Designing a minibinder against a BLUF domain protein

A proline, its side chain closed into a ring, stands at the start of a helix in the binding site of this target, a BLUF domain protein from Methylorubrum extorquens. The design facing it is a helical minibinder of 93 residues. All structures and binding outcomes here come from computation, and none has been measured.

Target sequence: MIHQLVYYSHNTVPESGRSMISNMREILSASQRNNGRDGITGFLIFDKTYFIQILEGERSRVTDTYNRIARDSRHSTATIINVRDVPARLFPNWTMGGAMRTPEVQEVYLQHGFGGTLQPNRLKSDQVISLALDLQAFEVSRRQEQKLAS

Starting binder: DEEAIEALNEFIIDLTDEYLRDKLSPEELEEFKEALREILSLSREGEDKLREAFEKMREVASRYPDDAQDEIEMFLEGTYYLARRRIRRRRRQ

Predicted starting complex, target first:
């Protein structure tokens, strides 16, 4: 069984003059480094106001990873949406995937009913998982289309 | 369906405004939003016209403030690829 933890946090990338996009890239990069060490896979969904993260792996590793995230000054208070055991990883090829909410992916968001800023306190974990899976599939398809066009 | 496509286009423009309104002058913001509308309208044309419009706006936007350039890249390229995907989808039908 794989431990699956879904949480959200306020995107508190400070008004310190850094680009919001640059700080999101740093969060993703740090997650990729740390998750590789701990055998964690998952997916990050960035919105302007919030980000949502799905963590998959061995229970104690996922729990320790979440606790480190919750203490990280780059995040506001992290809030768990759901925790469960699943039979297999949903993101097995990603130490941490990620998608920013860009014009290119808005059709995917709208198909899942997300027309405005995400409201994570009203989200069910299955909605988040479904969105993340479709965002992952869109990114794979986009990369393949760009490769063929080059 | 054309009504759904237009509604999505307007949402993209509103999202662009939300991300850039405090980084661009009002004149720069309207110039950028109009360029995105043009790129989206070209999704019913050919890829050559689309690429030309994209390259022109990339040059213009390179003069916008440095601290907006990550957002400029995200919205300009994202809109271009969306429009190109719409063209290619129609060709397959």
């Amino acid at each position: 069984m794989i431990h699956q933890l879904v949480y959200y946090s306020h995107n508190t990338v400070p008004e310190s003059g850094r680009s919001m996009i640059s700080n999101m890239r740093e969060i993703l990069s740090a997650s990729q480094r740390n998750n590789g060490r701990d055998g964690i896979t998952g997916f990050l969904i960035f919105d302007k106001t919030y980000f949502i993260q799905i963590l998959e792996g061995e229970r104690s590793r996922v729990t320790d990873t979440y606790n480190r995230i919750a203490r990280d000054s780059r995040h506001s208070t992290a809030t768990i949406i759901n925790v469960r055991d699943v039979p297999a990883r949903l993101f097995p090829n990603w130490t941490m995937g990620g998608a920013m909410r860009t014009p290119e992916v808005q059709e995917v968001y709208l198909q899942h009913g997300f027309g405005g800023t995400l409201q994570p306190n009203r989200l069910k974990s299955d909605q988040v998982i479904s969105l993340a899976l479709d965002l992952q599939a869109f990114e794979v398809s986009r990369r393949q289309e760009q490769k063929l066009a080059s | 369906d054309e009504e759904a496509i237009e509604a999505l286009n307007e949402f993209i423009i509103d999202l662009t405004d939300e991300y850039l309104r405090d980084k661009l002058s009002p004149e720069e913001l309207e110039e950028f939003k109009e360029a995105l509308r043009e790129i989206l309208s070209l999704s019913r044309e050919g890829e050559d016209k689309l690429r030309e419009a994209f390259e022109k706006m990339r040059e213009v936007a390179s003069r916008y403030p440095d601290d907006a350039q990550d957002e400029i890249e995200m919205f300009l390229e994202g809109t271009y690829y969306l429009a190109r995907r719409r063209i290619r989808r129609r060709r397959r039908q």

The binder meets the target through its first and fourth helices, with its Ile12 and Phe75 against that proline, Pro103. Each mutant is made from the running best and compared with it. Mutations are always in the binder.

What happens with isoleucine in place of Phe75 and glutamine in place of Arg84, both in the fourth helix?

Prediction: The pair is tolerated, with no real change, so the starting design remains the running best. Isoleucine only grazes the target's Pro103, where the phenylalanine ring packed, and position 84 gives up a marginal contact with the target's Gln146. New packing by the binder's Leu15 and Tyr19 may offset this.

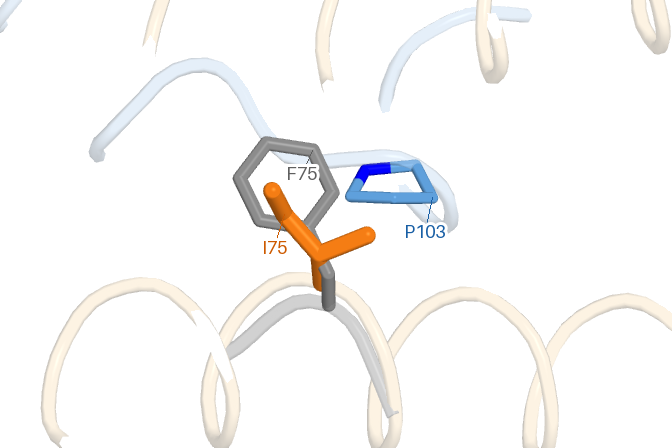
Isoleucine in place of Phe75 near the target's Pro103, with the old side chain gray, the new one orange and target residues blue. The close-ups each come from a single predicted structure, whose polar contacts are dashed; only those that persist from model to model count as bonds in the text.

How does the binder fare with aspartate in place of Phe11, in the first helix, and serine in place of Gly78, in the fourth?

Prediction: This mutant is expected to be a far stronger binder and becomes the running best. Phe11 lay against the target's Gln106 and Gly115, whereas aspartate hydrogen-bonds to Gln106. Gly78 scarcely reached the target, but serine packs on its Pro103 and hydrogen-bonds to its Thr102 and Glu104 backbone. A small hydroxyl suits the exposed backbone at a helix start, though either mutation could account for the gain.

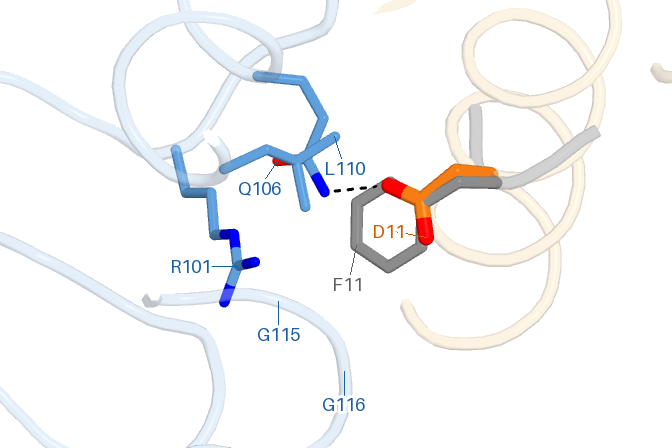
Aspartate in place of Phe11, with the target's Gln106, Leu110 and Gly115.

What comes of tryptophan in place of Glu71 and arginine in place of Tyr81, both in the fourth helix?

Prediction: The combination is computed to be favorable, and both mutations are carried forward. Glu71 touched the target's Ile21 and hydrogen-bonded to its Met20 backbone, while tryptophan spreads over Met20, Ile21, Met24 and Lys48, a largely greasy patch. Arg81 adds a salt bridge to the target's Glu104, where tyrosine only packed, although it lies near the like charge of the target's Arg142. The two contributions cannot be separated.

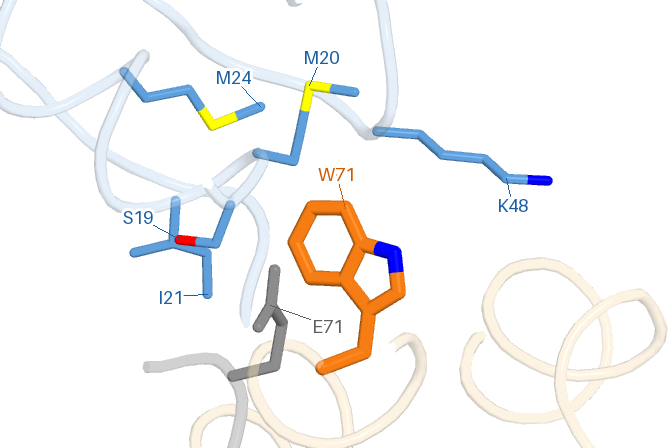
Tryptophan in place of Glu71, with the target's Met20, Ile21, Met24 and Lys48.

What does serine in place of Asp11 do in the first helix?

Prediction: It is predicted to boost binding, and this mutant becomes the running best. Asp11 had already lost its hydrogen bond to the target's Gln106 in the previous step, and both it and serine simply rest on the target's Leu110. The contacts say little about the gain, but a small neutral residue may sit more easily than a charge beside leucine.

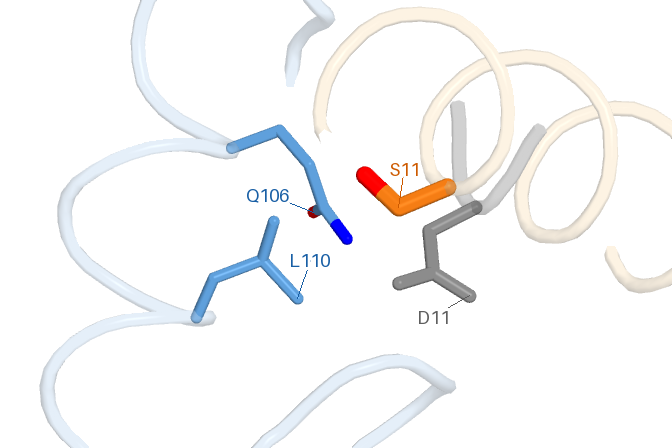
Serine in place of Asp11, with the target's Gln106 and Leu110.

What about glutamate in place of Asp22, in the loop after the first helix, and leucine in place of Arg92, at the end of the fourth?

Prediction: Binding is computed to be about the same, and neither mutation is kept. Asp22 formed a salt bridge with the target's Lys48, and Arg92 with its Glu145. Neither replacement holds a lasting contact, which suggests these outlying charge pairs contribute little.

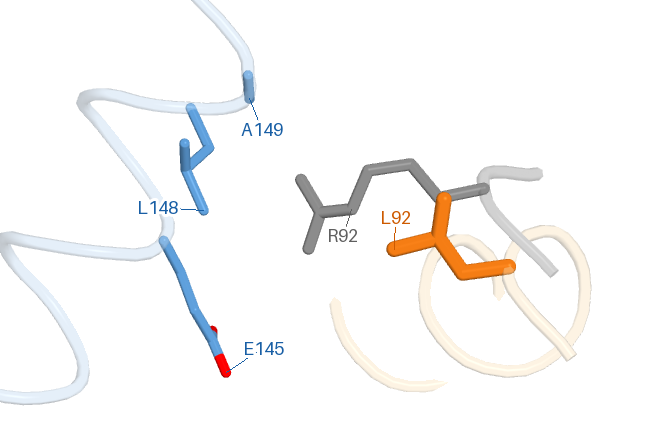
Leucine in place of Arg92, with the target's Glu145, Leu148 and Ala149.

What follows from tryptophan in place of Asp22, in that loop, and valine in place of Thr79, in the fourth helix?

Prediction: The mutant is expected to be a weaker binder and is set aside. Tryptophan gives up the salt bridge to the target's Lys48 and finds no steady partner, while valine packs on the target's Pro103, which threonine only brushed. Since losing that bridge was tolerated before, the cost may lie in shifts nearby, where the binder's Tyr19 leaves the target's Arg101 and Thr117.

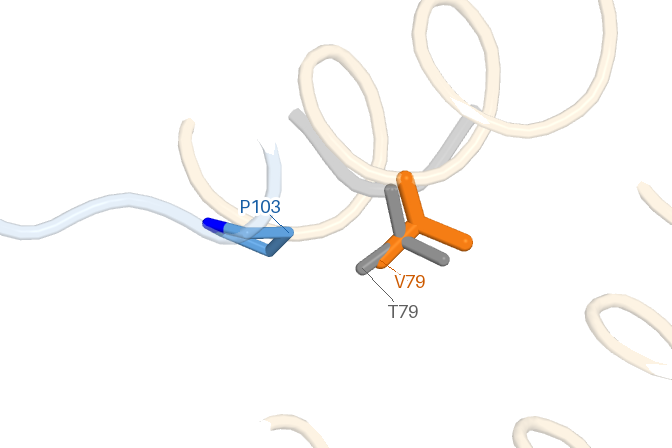
Valine in place of Thr79, beside the target's Pro103.

How do phenylalanine in place of Tyr19, in the first helix, and tyrosine in place of Arg89, in the fourth, affect the design?

Prediction: Together they are predicted to be severely damaging, and the running best stands. No reliable binding arrangement emerges. Tyr19 hydrogen-bonded to the target's Asp47 and Lys48 backbone, and Arg89 formed a salt bridge with its Glu145. The replacements lack the hydroxyl and the charge, respectively, and this mutant cannot show which loss matters.

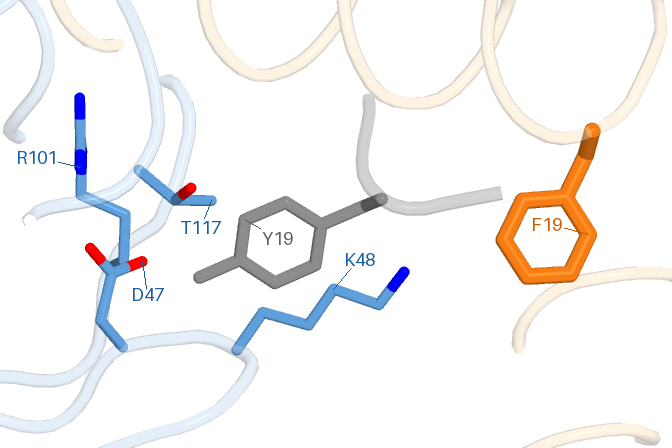
Phenylalanine in place of Tyr19, with the target's Asp47, Lys48, Arg101 and Thr117.

What is the effect of phenylalanine in place of Ile12, in the first helix, with valine in place of Asp70, in the fourth?

Prediction: Binding is predicted to diminish sharply, so both are dropped. Phenylalanine meets the target's Pro103 and Gln106 as isoleucine did. Valine packs near the target's Met20 but cannot make aspartate's hydrogen bond to that backbone. The binder's Ser78 also loses its bond to the target's Glu104 backbone, so either added bulk or lost polarity may unsettle the fit.

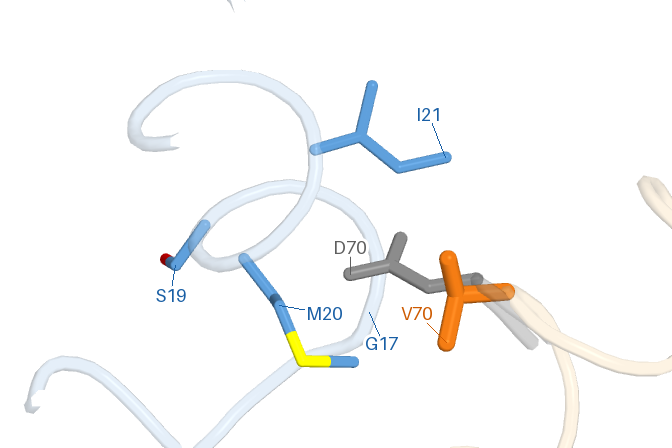
Valine in place of Asp70, with the target's Gly17, Ser19, Met20 and Ile21.

What happens with proline in place of Ser78, within the fourth helix?

Prediction: This mutation is computed to be highly unfavorable and is not kept. In the running best, serine packs on the target's Pro103 and hydrogen-bonds to both backbone and side chain of its Glu104. With proline, the complex cannot be modelled with confidence. Proline offers no hydroxyl and tends to kink helices, and both effects may contribute.

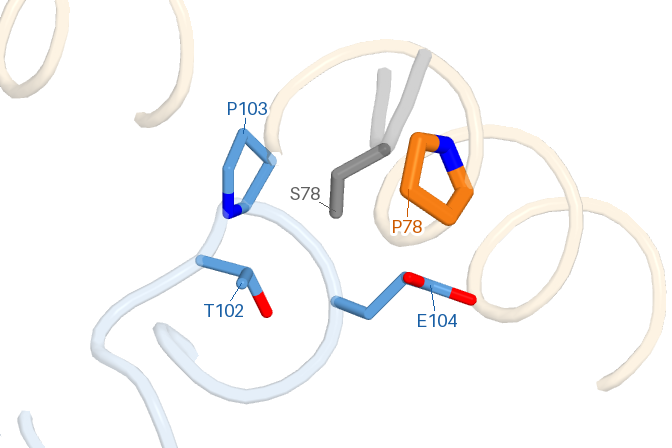
Proline in place of Ser78, with the target's Thr102, Pro103 and Glu104.

How does the first helix take histidine in place of Glu18 and glutamine in place of Tyr19?

Prediction: A weaker binder is expected, leaving the running best unchanged. Histidine keeps hydrogen bonds to the target's Lys48 and Thr117 but loses glutamate's hold on the Thr117 backbone and Gly116. Glutamine hardly reaches the target's Asp47 and Lys48, where tyrosine was hydrogen-bonded. A looser grip on these loops is the likely cause.

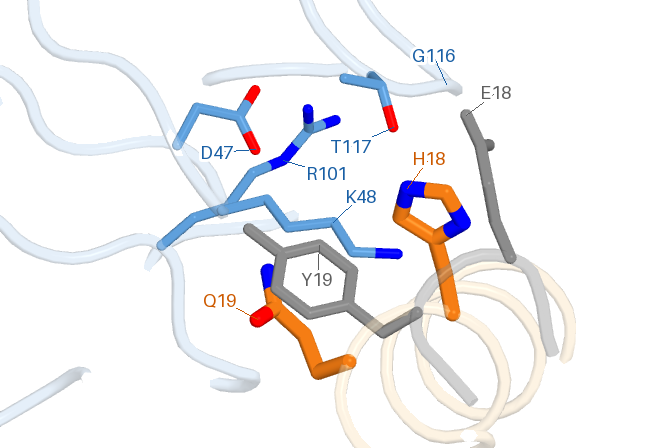
Histidine in place of Glu18 and glutamine in place of Tyr19, with the target's Asp47, Lys48, Gly116 and Thr117.

What does tyrosine in place of Arg89, in the fourth helix, do alone?

Prediction: It is predicted to be very damaging and is discarded. Arginine packed on the target's Glu145 and paired with its charge, and with tyrosine no trustworthy complex is found. Lost charge or an ill-fitting ring could be responsible. This mutation suffices to explain the earlier result with Phe19, leaving the effect of that phenylalanine unknown.

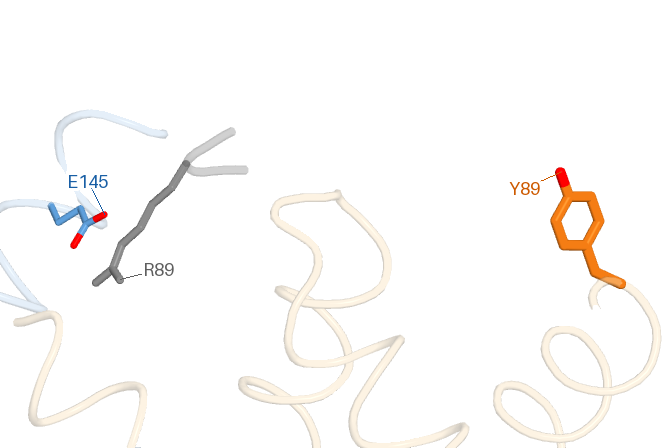
Tyrosine in place of Arg89, beside the target's Glu145.

What comes of leucine in place of Ile12, in the first helix, and histidine in place of Thr79, in the fourth?

Prediction: The mutant is expected to be a much weaker binder, and the running best holds. Its position on the target is uncertain. Ile12 packed on the target's Pro103 and Gln106, and Thr79 lay at the edge of Pro103. Different branching or a larger ring might crowd that proline, but neither is tested alone.

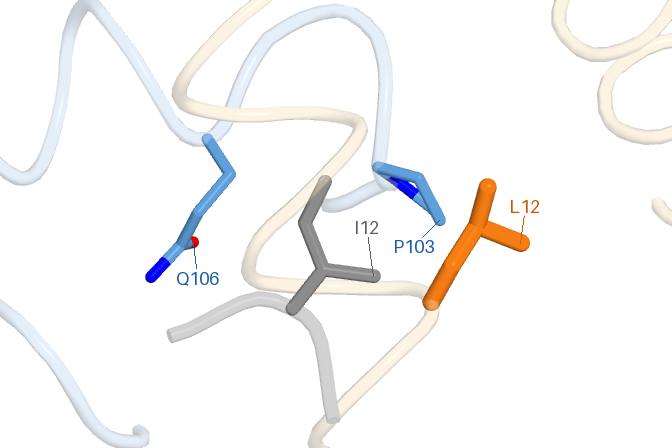
Leucine in place of Ile12, with the target's Pro103 and Gln106.

What about tyrosine in place of Asp70 and asparagine in place of Arg89, both in the fourth helix?

Prediction: This pair is computed to be strongly unfavorable and goes no further. The model settles on no dependable complex. Tyrosine is much bulkier than the aspartate that bonded to the target's Met20 backbone, and short, neutral asparagine cannot form arginine's salt bridge to the target's Glu145. Either could be enough.

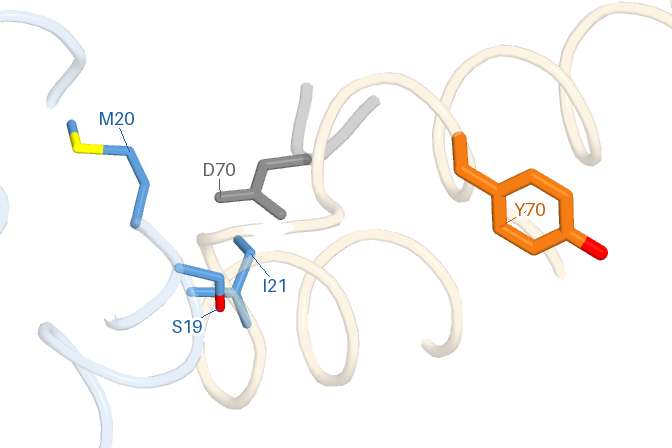
Tyrosine in place of Asp70, with the target's Ser19, Met20 and Ile21.

How does the design fare with glutamine in place of Tyr19, in the first helix, and asparagine in place of Ser78, in the fourth?

Prediction: The mutations are predicted to diminish binding and are not adopted. Glutamine here hydrogen-bonds to the target's Asp47 and Thr117 but lacks tyrosine's packing on Arg101. Asparagine bonds to the target's Thr102, whereas serine bonded to Glu104. Polarity alone seems insufficient at one or both positions, and shape probably matters too.

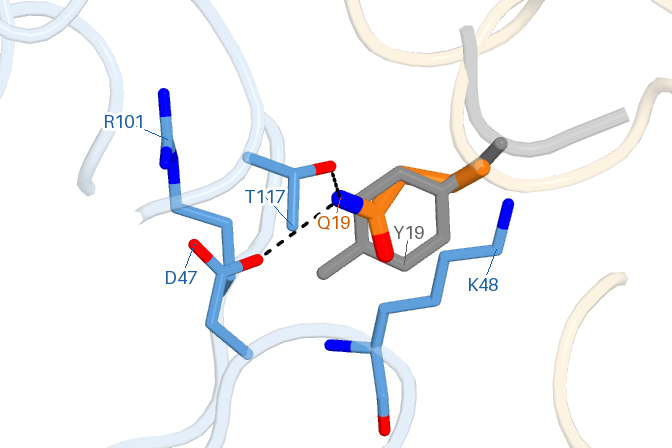
Glutamine in place of Tyr19, with the target's Asp47, Lys48, Arg101 and Thr117.

What does phenylalanine in place of Trp71 do in the fourth helix?

Prediction: It is predicted to be tolerated, with no clear gain, so tryptophan stays. The smaller ring keeps the target's Met20 and Lys48 but lets go of Ile21 and Met24. Covering the whole patch appears unnecessary.

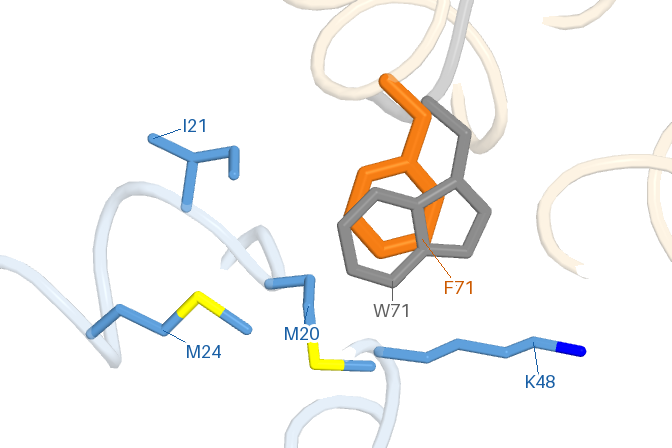
Phenylalanine in place of Trp71, with the target's Met20, Ile21, Met24 and Lys48.

What does isoleucine in place of Trp71 do at the same spot?

Prediction: Computed binding is essentially level, and the running best is retained. Isoleucine packs on the target's Met20 and Ile21, giving up Met24 and Lys48. All three hydrophobic residues tried here touch Met20, which suggests that nonpolar contact matters more than an aromatic ring.

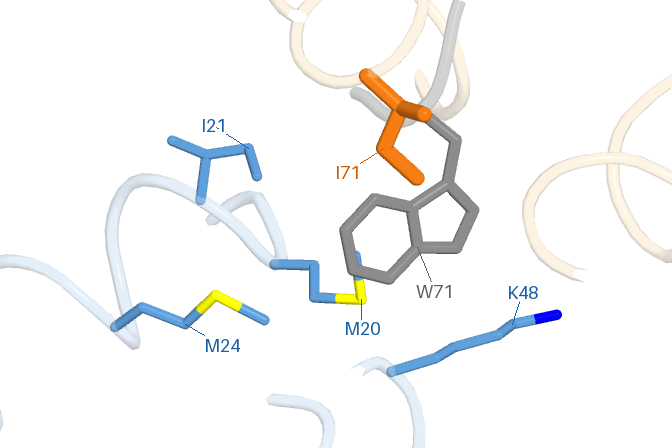
Isoleucine in place of Trp71, with the target's Met20, Ile21, Met24 and Lys48.

What happens with isoleucine in place of Asp70 and arginine in place of Ser78, both in the fourth helix?

Prediction: The mutant is expected to be a far weaker binder and is not kept. It docks differently, with Ile70 on the target's Thr63 and Asn67, and Arg78 just grazing the target's Thr79. The hydrogen bonds from these positions to the target's Met20 and Glu104 are gone. Arginine may be too long for serine's niche, and isoleucine cannot hydrogen-bond through its side chain.

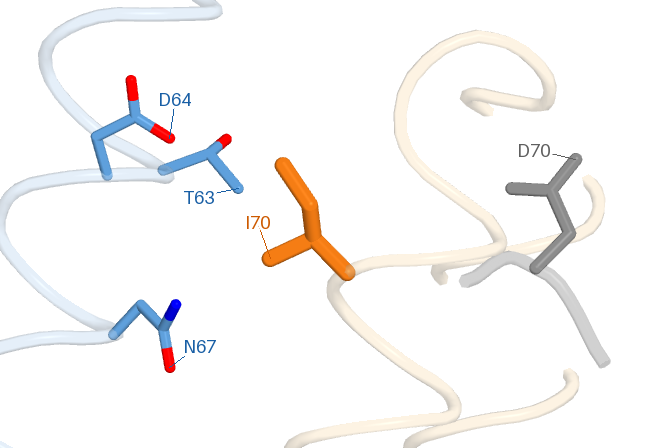
Isoleucine in place of Asp70, with the target's Thr63, Asp64 and Asn67.

The best design overall carries serine in place of Phe11, tryptophan in place of Glu71, serine in place of Gly78 and arginine in place of Tyr81. It is expected to be a far stronger binder than the starting design, and its interface is modelled with confidence.

Final binder: DEEAIEALNESIIDLTDEYLRDKLSPEELEEFKEALREILSLSREGEDKLREAFEKMREVASRYPDDAQDWIEMFLESTYRLARRRIRRRRRQ

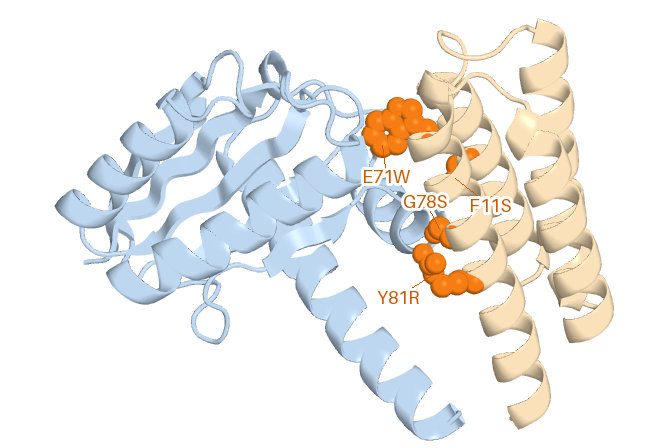
The whole final complex, with the target pale blue, the binder pale orange and side chains that differ from the start as orange spheres.

What does this target want from a binder?

Around the target's Pro103 and Glu104, the predictions favor a small hydrogen-bonding serine at binder position 78, with Ile12 packing alongside and arginine at 81. They favor a small neutral residue at 11, against the target's Leu110, and accept hydrophobic side chains of several sizes at 71, against its Met20. Arginine is preferred at 89, opposite the target's Glu145, while the salt bridges from 22 and 92 look dispensable.

The predictions also favor keeping the binder's Glu18, Tyr19 and Asp70, which hydrogen-bond to the target around Thr117, Asp47 and Met20, though each is only ever replaced alongside another mutation. The clearest things to avoid are proline at 78 and tyrosine at 89. On evidence from paired mutations, the predictions also weigh against hydrophobic residues at 70, glutamine at 19, and added bulk at 12, 78 or 79, close to the target's proline.